# Substitutions in a nanobody against an asparaginase/glutaminase domain protein

The target was an asparaginase/glutaminase C-terminal domain-containing protein from a Chloroflexota bacterium.

Target sequence: MSNHDTLPRVDIVYAYGGSDRLLIDAVRENRSDGMVMSGFGSGTFPPIMLEAGSDSIKEGMAVVLASRSTAGRIVSTPKTSKLGFVVADNLHPQKARILLMLSLTLTSDVVVIQEFFDEF

Starting nanobody (the binder), numbered sequentially like the target: QVQLAETGGGLVQPGGARTLSCAASESVLSFNLMGWYRQAPGKPRELVAEIADTGSTEYGDSLKGRFTISRDNAANTVNLQMNNLAPEDTALYYCNALRIARGELHEYWGQGTQVTVSS

Predicted structure:
Amino acid sequence: MSNHDTLPRVDIVYAYGGSDRLLIDAVRENRSDGMVMSGFGSGTFPPIMLEAGSDSIKEGMAVVLASRSTAGRIVSTPKTSKLGFVVADNLHPQKARILLMLSLTLTSDVVVIQEFFDEF
Amino acid sequence: QVQLAETGGGLVQPGGARTLSCAASESVLSFNLMGWYRQAPGKPRELVAEIADTGSTEYGDSLKGRFTISRDNAANTVNLQMNNLAPEDTALYYCNALRIARGELHEYWGQGTQVTVSS
Repeated sequence: MSNHDTLPRVDIVYAYGGSDRLLIDAVRENRSDGMVMSGFGSGTFPPIMLEAGSDSIKEGMAVVLASRSTAGRIVSTPKTSKLGFVVADNLHPQKARILLMLSLTLTSDVVVIQEFFDEF
Repeated sequence: QVQLAETGGGLVQPGGARTLSCAASESVLSFNLMGWYRQAPGKPRELVAEIADTGSTEYGDSLKGRFTISRDNAANTVNLQMNNLAPEDTALYYCNALRIARGELHEYWGQGTQVTVSS
């Protein structure tokens, strides 16, 4: 059982036209326990967001890629896999956030976290 | 056991408005996420709107601006205001709640309330 009195903090950052990295960097600097990055409806992300997310992962943050669209799937790529992102498949961002909050009460291991998302 | 009860459905004319209400048997503040889904015949269930424990709201595609979700803590309800309704909004509308408790994820659904927009 987790020793936390409260659930881990997980923030969501949404992609939009002209996305920059300011919000992702702010989440990282605020020391959130995890982050969900919500991509375009097609399941894609601006490269600058992936770069910022990768920096967060390097500092020990769990980062999940999700999509708002039921028609879009987040597809693992060689780049995202090598960078350590968790993919939420077709879970929309708020459900992905809640699942990540629970996952972080149980483990910090990205491989195990990905298994939780694969089974949900 | 948690129960969710939807009210406010019924028949409405195109262009009309309607408010759906979801009453919970426990405090609405005890859930990490509450929201509304809908399912039209022959279609998958889809997100309409949701409100998180943070107060953040999200909406299904093209519904923001016409639909508004809010949490009424005093009434212990989560409400969906629907404006400018069209026949394509005809569906069974379900309340949904999600909660982390005792190291587990719990999901609850209401029975649904029918909204029918006739032309």

All structures, and all judgments of whether binding rose, fell or held, were computed rather than measured.

## Glutamate 58 to serine

Changing glutamate 58 to serine, in CDR2, left predicted binding about level with the reference, meaning the best design so far, here the starting nanobody. Glu58 had hydrogen-bonded to target Tyr14 and rested against it. Ser58 bonded to target Gln94 instead, as did binder Ser56, which may have compensated. The reference kept glutamate.

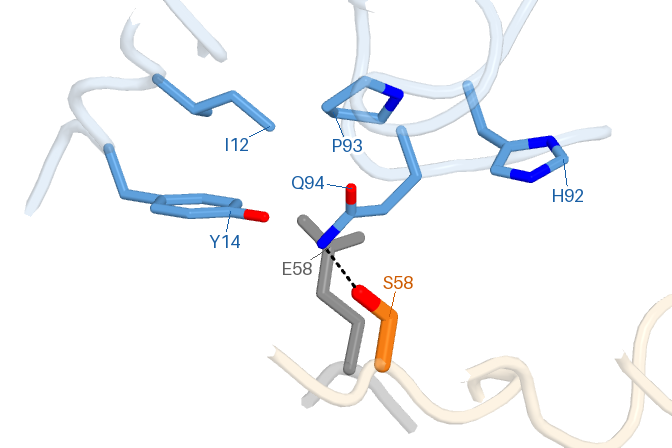
Glutamate 58 to serine near target Tyr14 and Gln94, with the old side chain gray, the new one orange and target residues blue. In every panel, a dashed line is a polar contact in that particular model; the text counts only contacts that most of the models share.

## Leucine 33 to tyrosine and leucine 105 to isoleucine

With leucine 33 to tyrosine in CDR1 and leucine 105 to isoleucine in CDR3, the design came out far behind in the prediction. Leu33 had nestled against target Gln94 and Lys95, and Leu105 against target Phe120. The variant could not be placed reliably. Tyrosine's bulk or isoleucine's branching might have interfered, but their effects could not be separated.

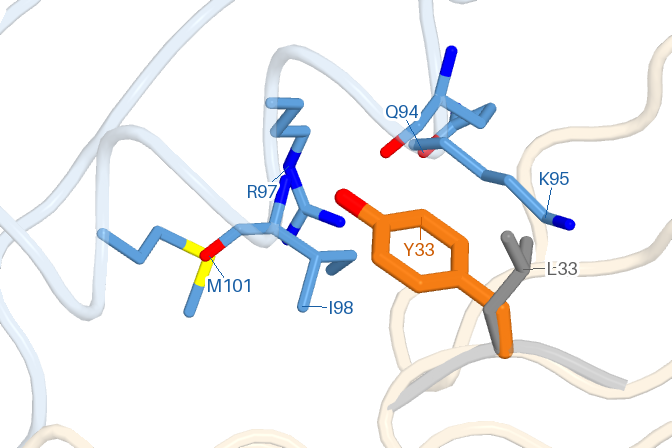
Leucine 33 to tyrosine, overlaid on the reference pose near target Gln94 and Lys95.

## Leucine 33 to lysine

Substituting leucine 33 to lysine made the nanobody much less likely to bind, by the model. No dependable pose emerged. A positive charge replacing a hydrocarbon beside target Lys95 could have been repelled.

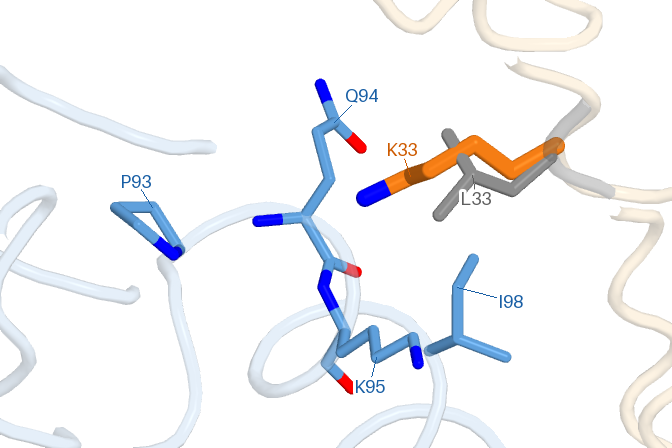
Leucine 33 to lysine, overlaid on the reference pose beside target Gln94, Lys95 and Ile98.

## Asparagine 32 to serine and aspartate 53 to tyrosine

Together, asparagine 32 to serine in CDR1 and aspartate 53 to tyrosine in CDR2 were predicted to weaken binding greatly. Asn32 had touched target Ile98, and Asp53 had formed a salt bridge with target Arg97. The new complex was uncertain. Tyrosine cannot supply that negative charge, though the shorter serine may also have mattered.

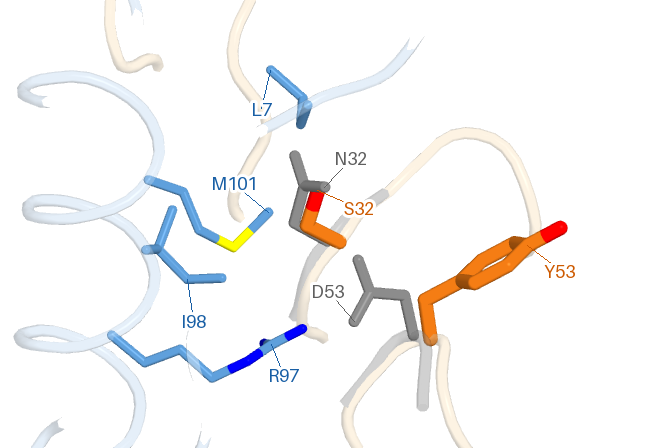
Asparagine 32 to serine and aspartate 53 to tyrosine, overlaid on the reference pose near target Arg97 and Ile98.

## Glutamate 50 to phenylalanine

The CDR2 substitution glutamate 50 to phenylalanine fell far behind in the prediction. Glu50 had lain against target His92 and Gln94, hydrogen-bonding to the histidine. A bulky, nonpolar ring probably suited this polar patch poorly, although there was no trustworthy pose to inspect.

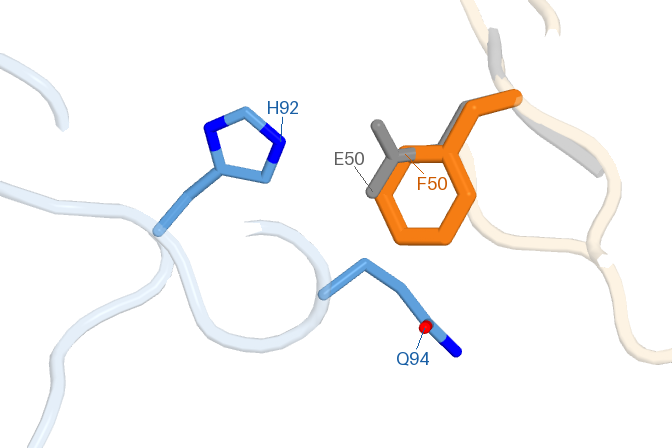
Glutamate 50 to phenylalanine, overlaid on the reference pose by target His92 and Gln94.

## Glutamate 107 to tryptophan

Glutamate 107 to tryptophan, in CDR3, made little difference to predicted binding. The salt bridge to target Lys95 gave way to ring packing against that lysine and target Phe120. Meanwhile, binder Glu50 gave up its hydrogen bond to target His92 and paired with Lys95. These exchanges apparently balanced, and the reference stood.

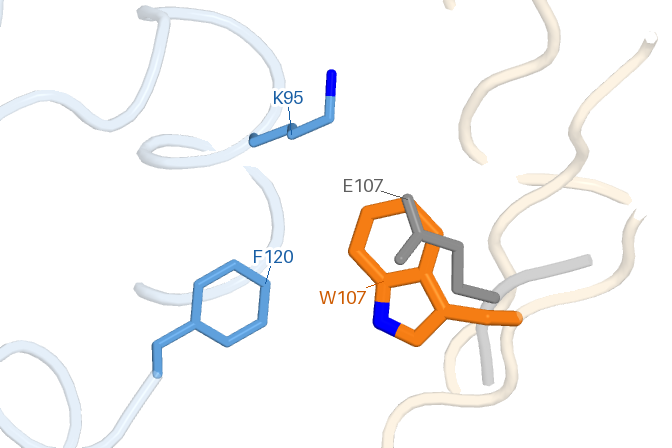
Glutamate 107 to tryptophan beside target Lys95 and Phe120.

## Glutamate 58 to alanine

By the model, glutamate 58 to alanine left the design far less likely to bind. No convincing pose was found. Alanine could not replace the hydrogen bond to target Tyr14. Since the similarly small serine had been tolerated, polarity seemed to matter more than length.

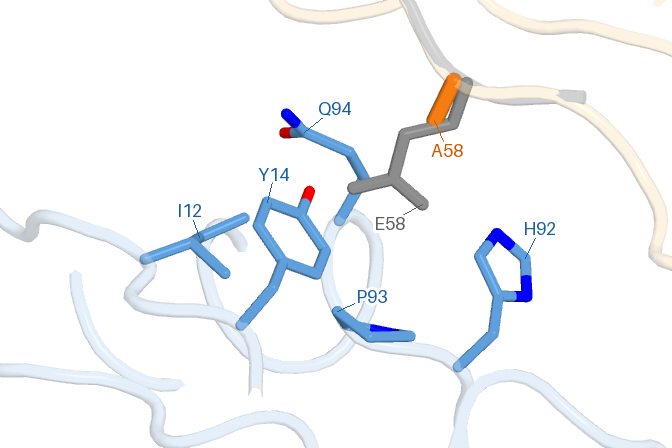
Glutamate 58 to alanine, overlaid on the reference pose near target Tyr14 and Gln94.

## Isoleucine 100 to tryptophan

Isoleucine 100 to tryptophan, in CDR3, was predicted to weaken binding sharply. Ile100 had fitted among target Leu7, Ile98, Met101 and Leu102, a hydrophobic cluster. Tryptophan is also hydrophobic but was probably too large, and its placement remained unresolved.

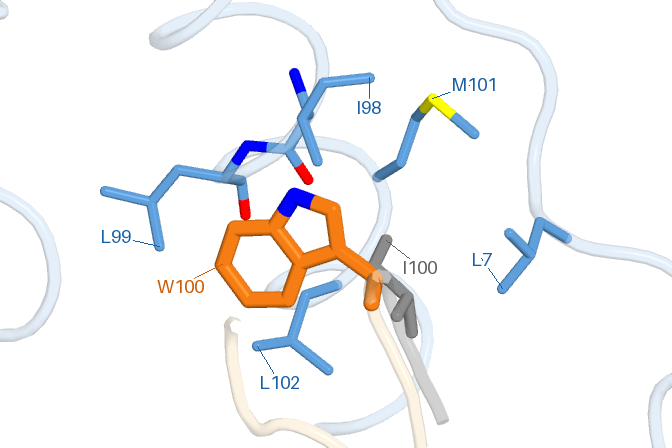
Isoleucine 100 to tryptophan, overlaid on the reference pose among target Leu7, Ile98, Met101 and Leu102.

## Asparagine 32 to isoleucine

The design with asparagine 32 to isoleucine came out behind in the prediction. Ile32 still met target Ile98 and also reached target His4. However, binder Asp53 lost its salt bridge, Glu50 its hydrogen bond, and Ile100 its contact with target Ile98. The branched side chain may have nudged the nanobody out of position.

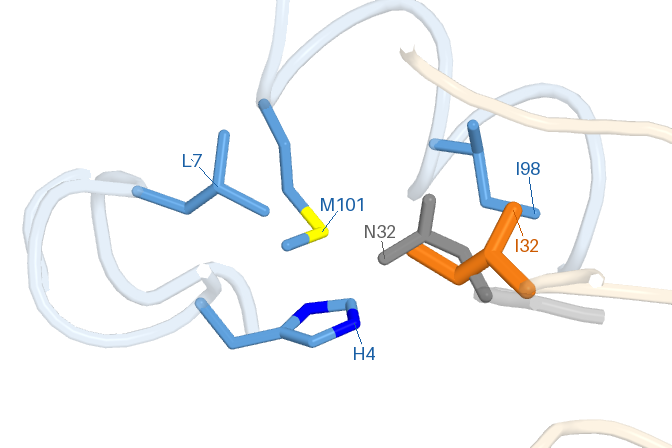
Asparagine 32 to isoleucine near target His4 and Ile98.

## Leucine 98 to methionine

Predicted binding held roughly steady with leucine 98 to methionine, in CDR3. The leucine had leaned on target Ile98, whereas methionine lay against target Lys95. One packing contact seemingly stood in for another, and the substitution was not kept.

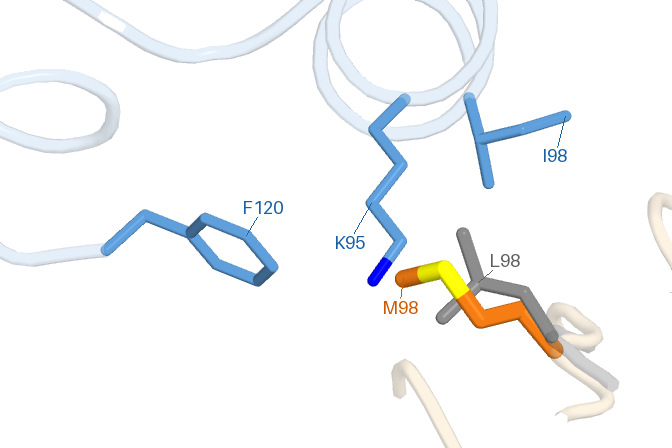
Leucine 98 to methionine near target Lys95 and Ile98.

## Glutamate 58 to isoleucine

Glutamate 58 to isoleucine made binding less likely, by the model, and the pose was doubtful. Like alanine, isoleucine has no side-chain group that could hydrogen-bond to target Tyr14 or Gln94. Hydrophobic bulk was apparently an inadequate replacement.

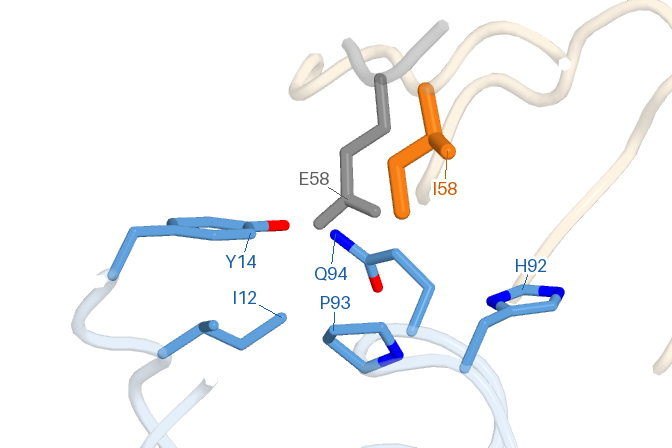
Glutamate 58 to isoleucine near target Tyr14 and Gln94.

## Leucine 33 to aspartate

Changing leucine 33 to aspartate put the design far behind in the prediction. It yielded no reliable complex, despite offering a negative charge near target Lys95. With both charges faring badly, the likelier explanation was that this position needed leucine's nonpolar packing against target Gln94 and Lys95.

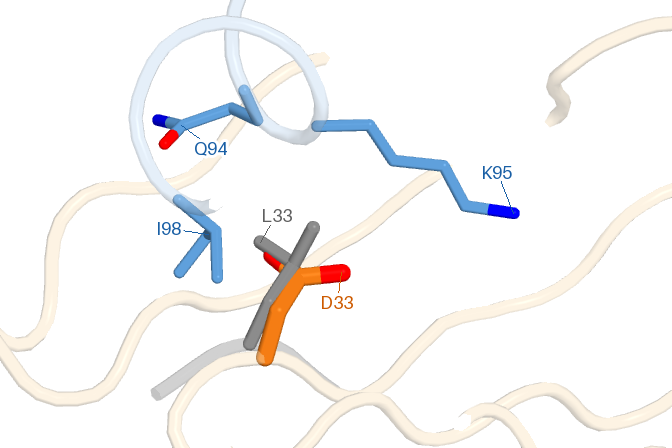
Leucine 33 to aspartate beside target Gln94, Lys95 and Ile98.

## Serine 56 to arginine and glycine 103 to serine

Serine 56 to arginine in CDR2, combined with glycine 103 to serine in CDR3, was predicted to weaken binding. The original residues had only grazed target Gln94 and Leu102, respectively. Arg56 now rested on target Tyr14, while Ser103 hydrogen-bonded to target Thr105 and touched Leu106. But binder Asn32 and Leu98 left target Ile98, and binder Glu107 lost its salt bridge. Those losses may have outweighed the gains, though neither substitution could be singled out.

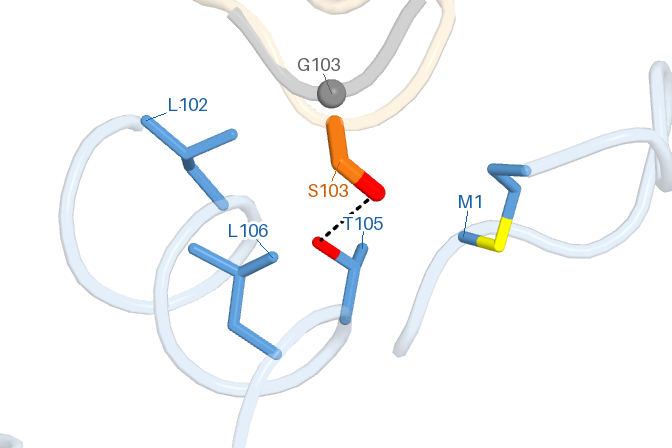
Glycine 103 to serine near target Leu102, Thr105 and Leu106.

## Glycine 103 to leucine

Glycine 103 to leucine came out ahead in the prediction. Glycine, lacking a side chain, had hardly met target Leu102, whereas leucine packed against target Leu106. This plausibly extended the hydrophobic contact along the target's helix without sacrificing other interactions. The design became the reference.

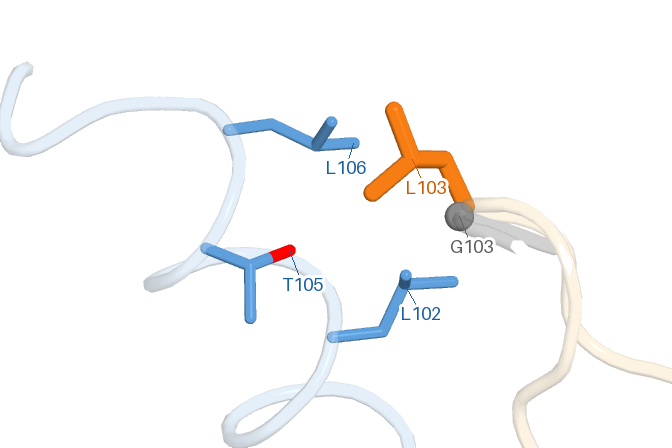
Glycine 103 to leucine near target Leu102, Thr105 and Leu106.

## Aspartate 53 to glutamate and glutamate 104 to arginine

Adding aspartate 53 to glutamate in CDR2 and glutamate 104 to arginine in CDR3 made the nanobody more likely to bind, by the model. Glu53 preserved the salt bridge to target Arg97, and Arg104, like its predecessor, only brushed target Leu102. The contacts did not explain the gain or show which substitution supplied it. Both joined Leu103 in the new reference.

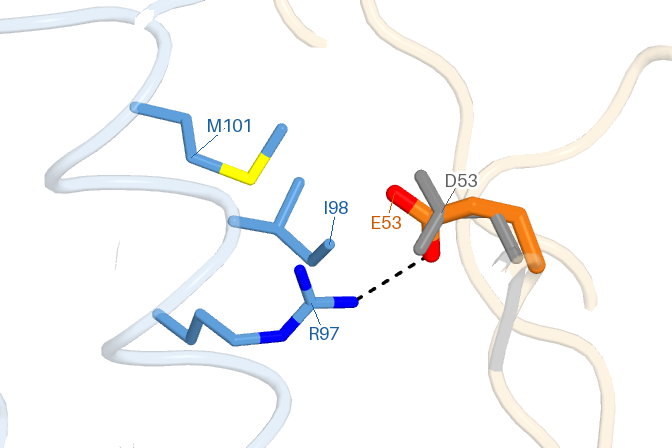
Aspartate 53 to glutamate beside target Arg97.

## Leucine 98 to methionine in the updated reference

On this background, leucine 98 to methionine left predicted binding essentially unchanged. Leucine had touched both target Lys95 and Ile98, and methionine retained only the lysine contact. The position appeared to accept either hydrophobic side chain, and leucine stayed.

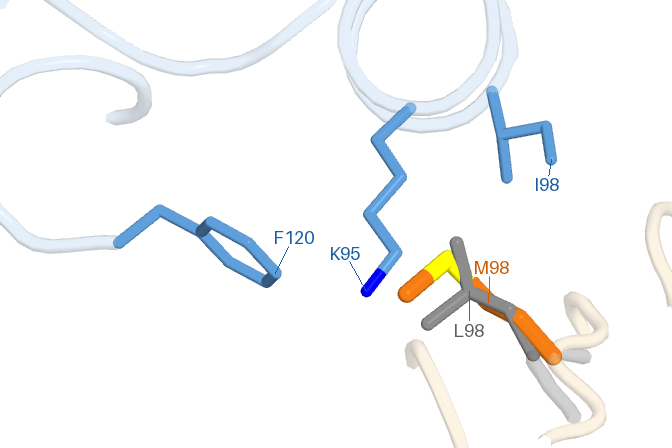
Leucine 98 to methionine beside target Lys95, Ile98 and Phe120.

## Asparagine 32 to glutamine

Asparagine 32 to glutamine finished about even with the reference in the prediction. The longer amide kept the contact with target Ile98 and reached target Leu7, to no evident benefit. An amide seemed to suit this spot better than isoleucine had. Asparagine was retained.

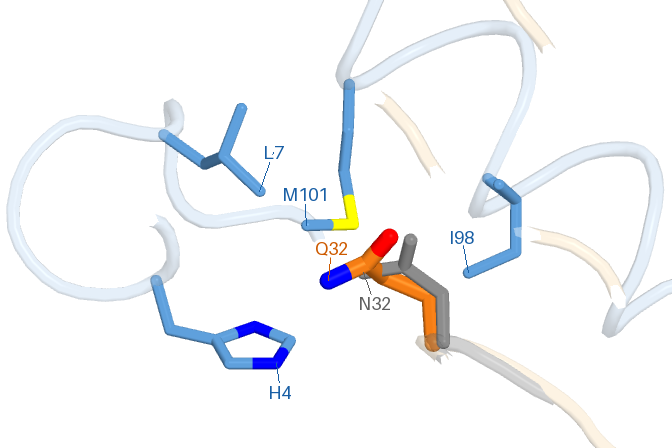
Asparagine 32 to glutamine near target Leu7 and Ile98.

## Glutamate 50 to aspartate

Glutamate 50 to aspartate was predicted to strengthen binding. The shorter acid left target His92 and hydrogen-bonded to target Gln94. Binder Ser56 gained a backbone hydrogen bond with Gln94, and binder Glu58 abandoned target Tyr14 to bond to Gln94's backbone. Shortening the side chain may have let CDR2 settle around this glutamine. The design became the reference.

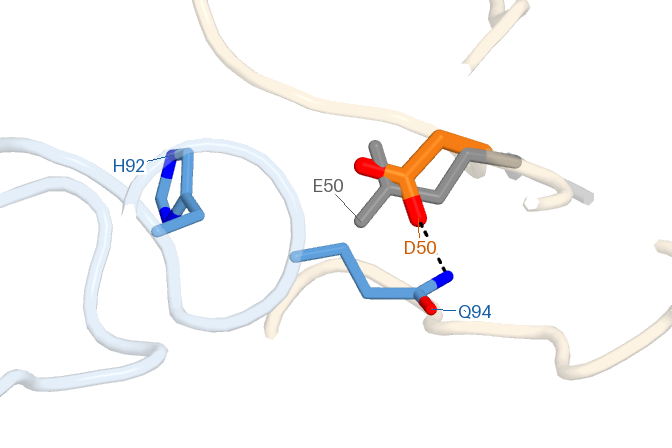
Glutamate 50 to aspartate beside target His92 and Gln94.

## The resulting nanobody

The best design overall carried Asp50, Glu53, Leu103 and Arg104. It came out far ahead of the starting nanobody in the prediction, with a confidently modelled interface.

Final sequence: QVQLAETGGGLVQPGGARTLSCAASESVLSFNLMGWYRQAPGKPRELVADIAETGSTEYGDSLKGRFTISRDNAANTVNLQMNNLAPEDTALYYCNALRIARLRLHEYWGQGTQVTVSS

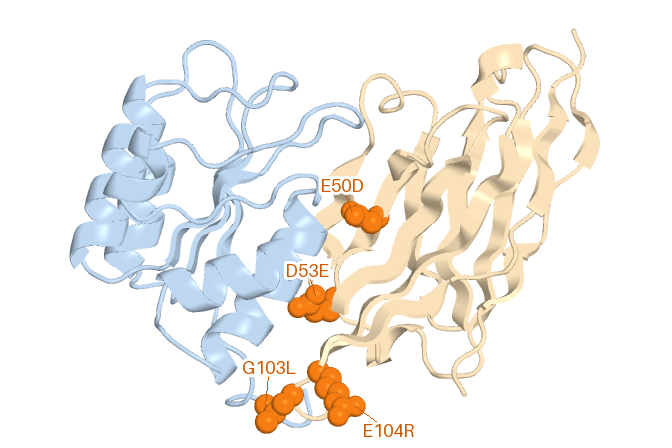
The whole final complex, with the target pale blue, the binder pale orange and side chains differing from the start as orange spheres.

## What this target wants from a binder

The predictions favored medium-sized hydrophobic side chains along the target's helical surface. Binder Ile100 sat among target Leu7, Ile98, Met101 and Leu102, and binder Leu103 extended the coverage to target Leu106. Binder Leu33 lay against target Gln94 and Lys95, and binder Leu105 against target Leu99 and Phe120. Binder position 98 accepted leucine or methionine.

Around target Gln94, the model favored hydrogen bonding, with aspartate at binder position 50 and a polar residue at 58. Binder Glu53 and Glu107 paired with target Arg97 and Lys95, although tryptophan had been tolerated at 107. Binder position 32 accepted either amide. The framework contributed too, with binder Tyr37 and Asp61 bonding to target Lys95 and Ser69, but those positions were never varied.

The predictions argued against a charge at binder position 33, large rings at 50 or 100, nonpolar residues at 58 and isoleucine at 32. New contacts were also no guarantee of better predicted binding when established ones were lost.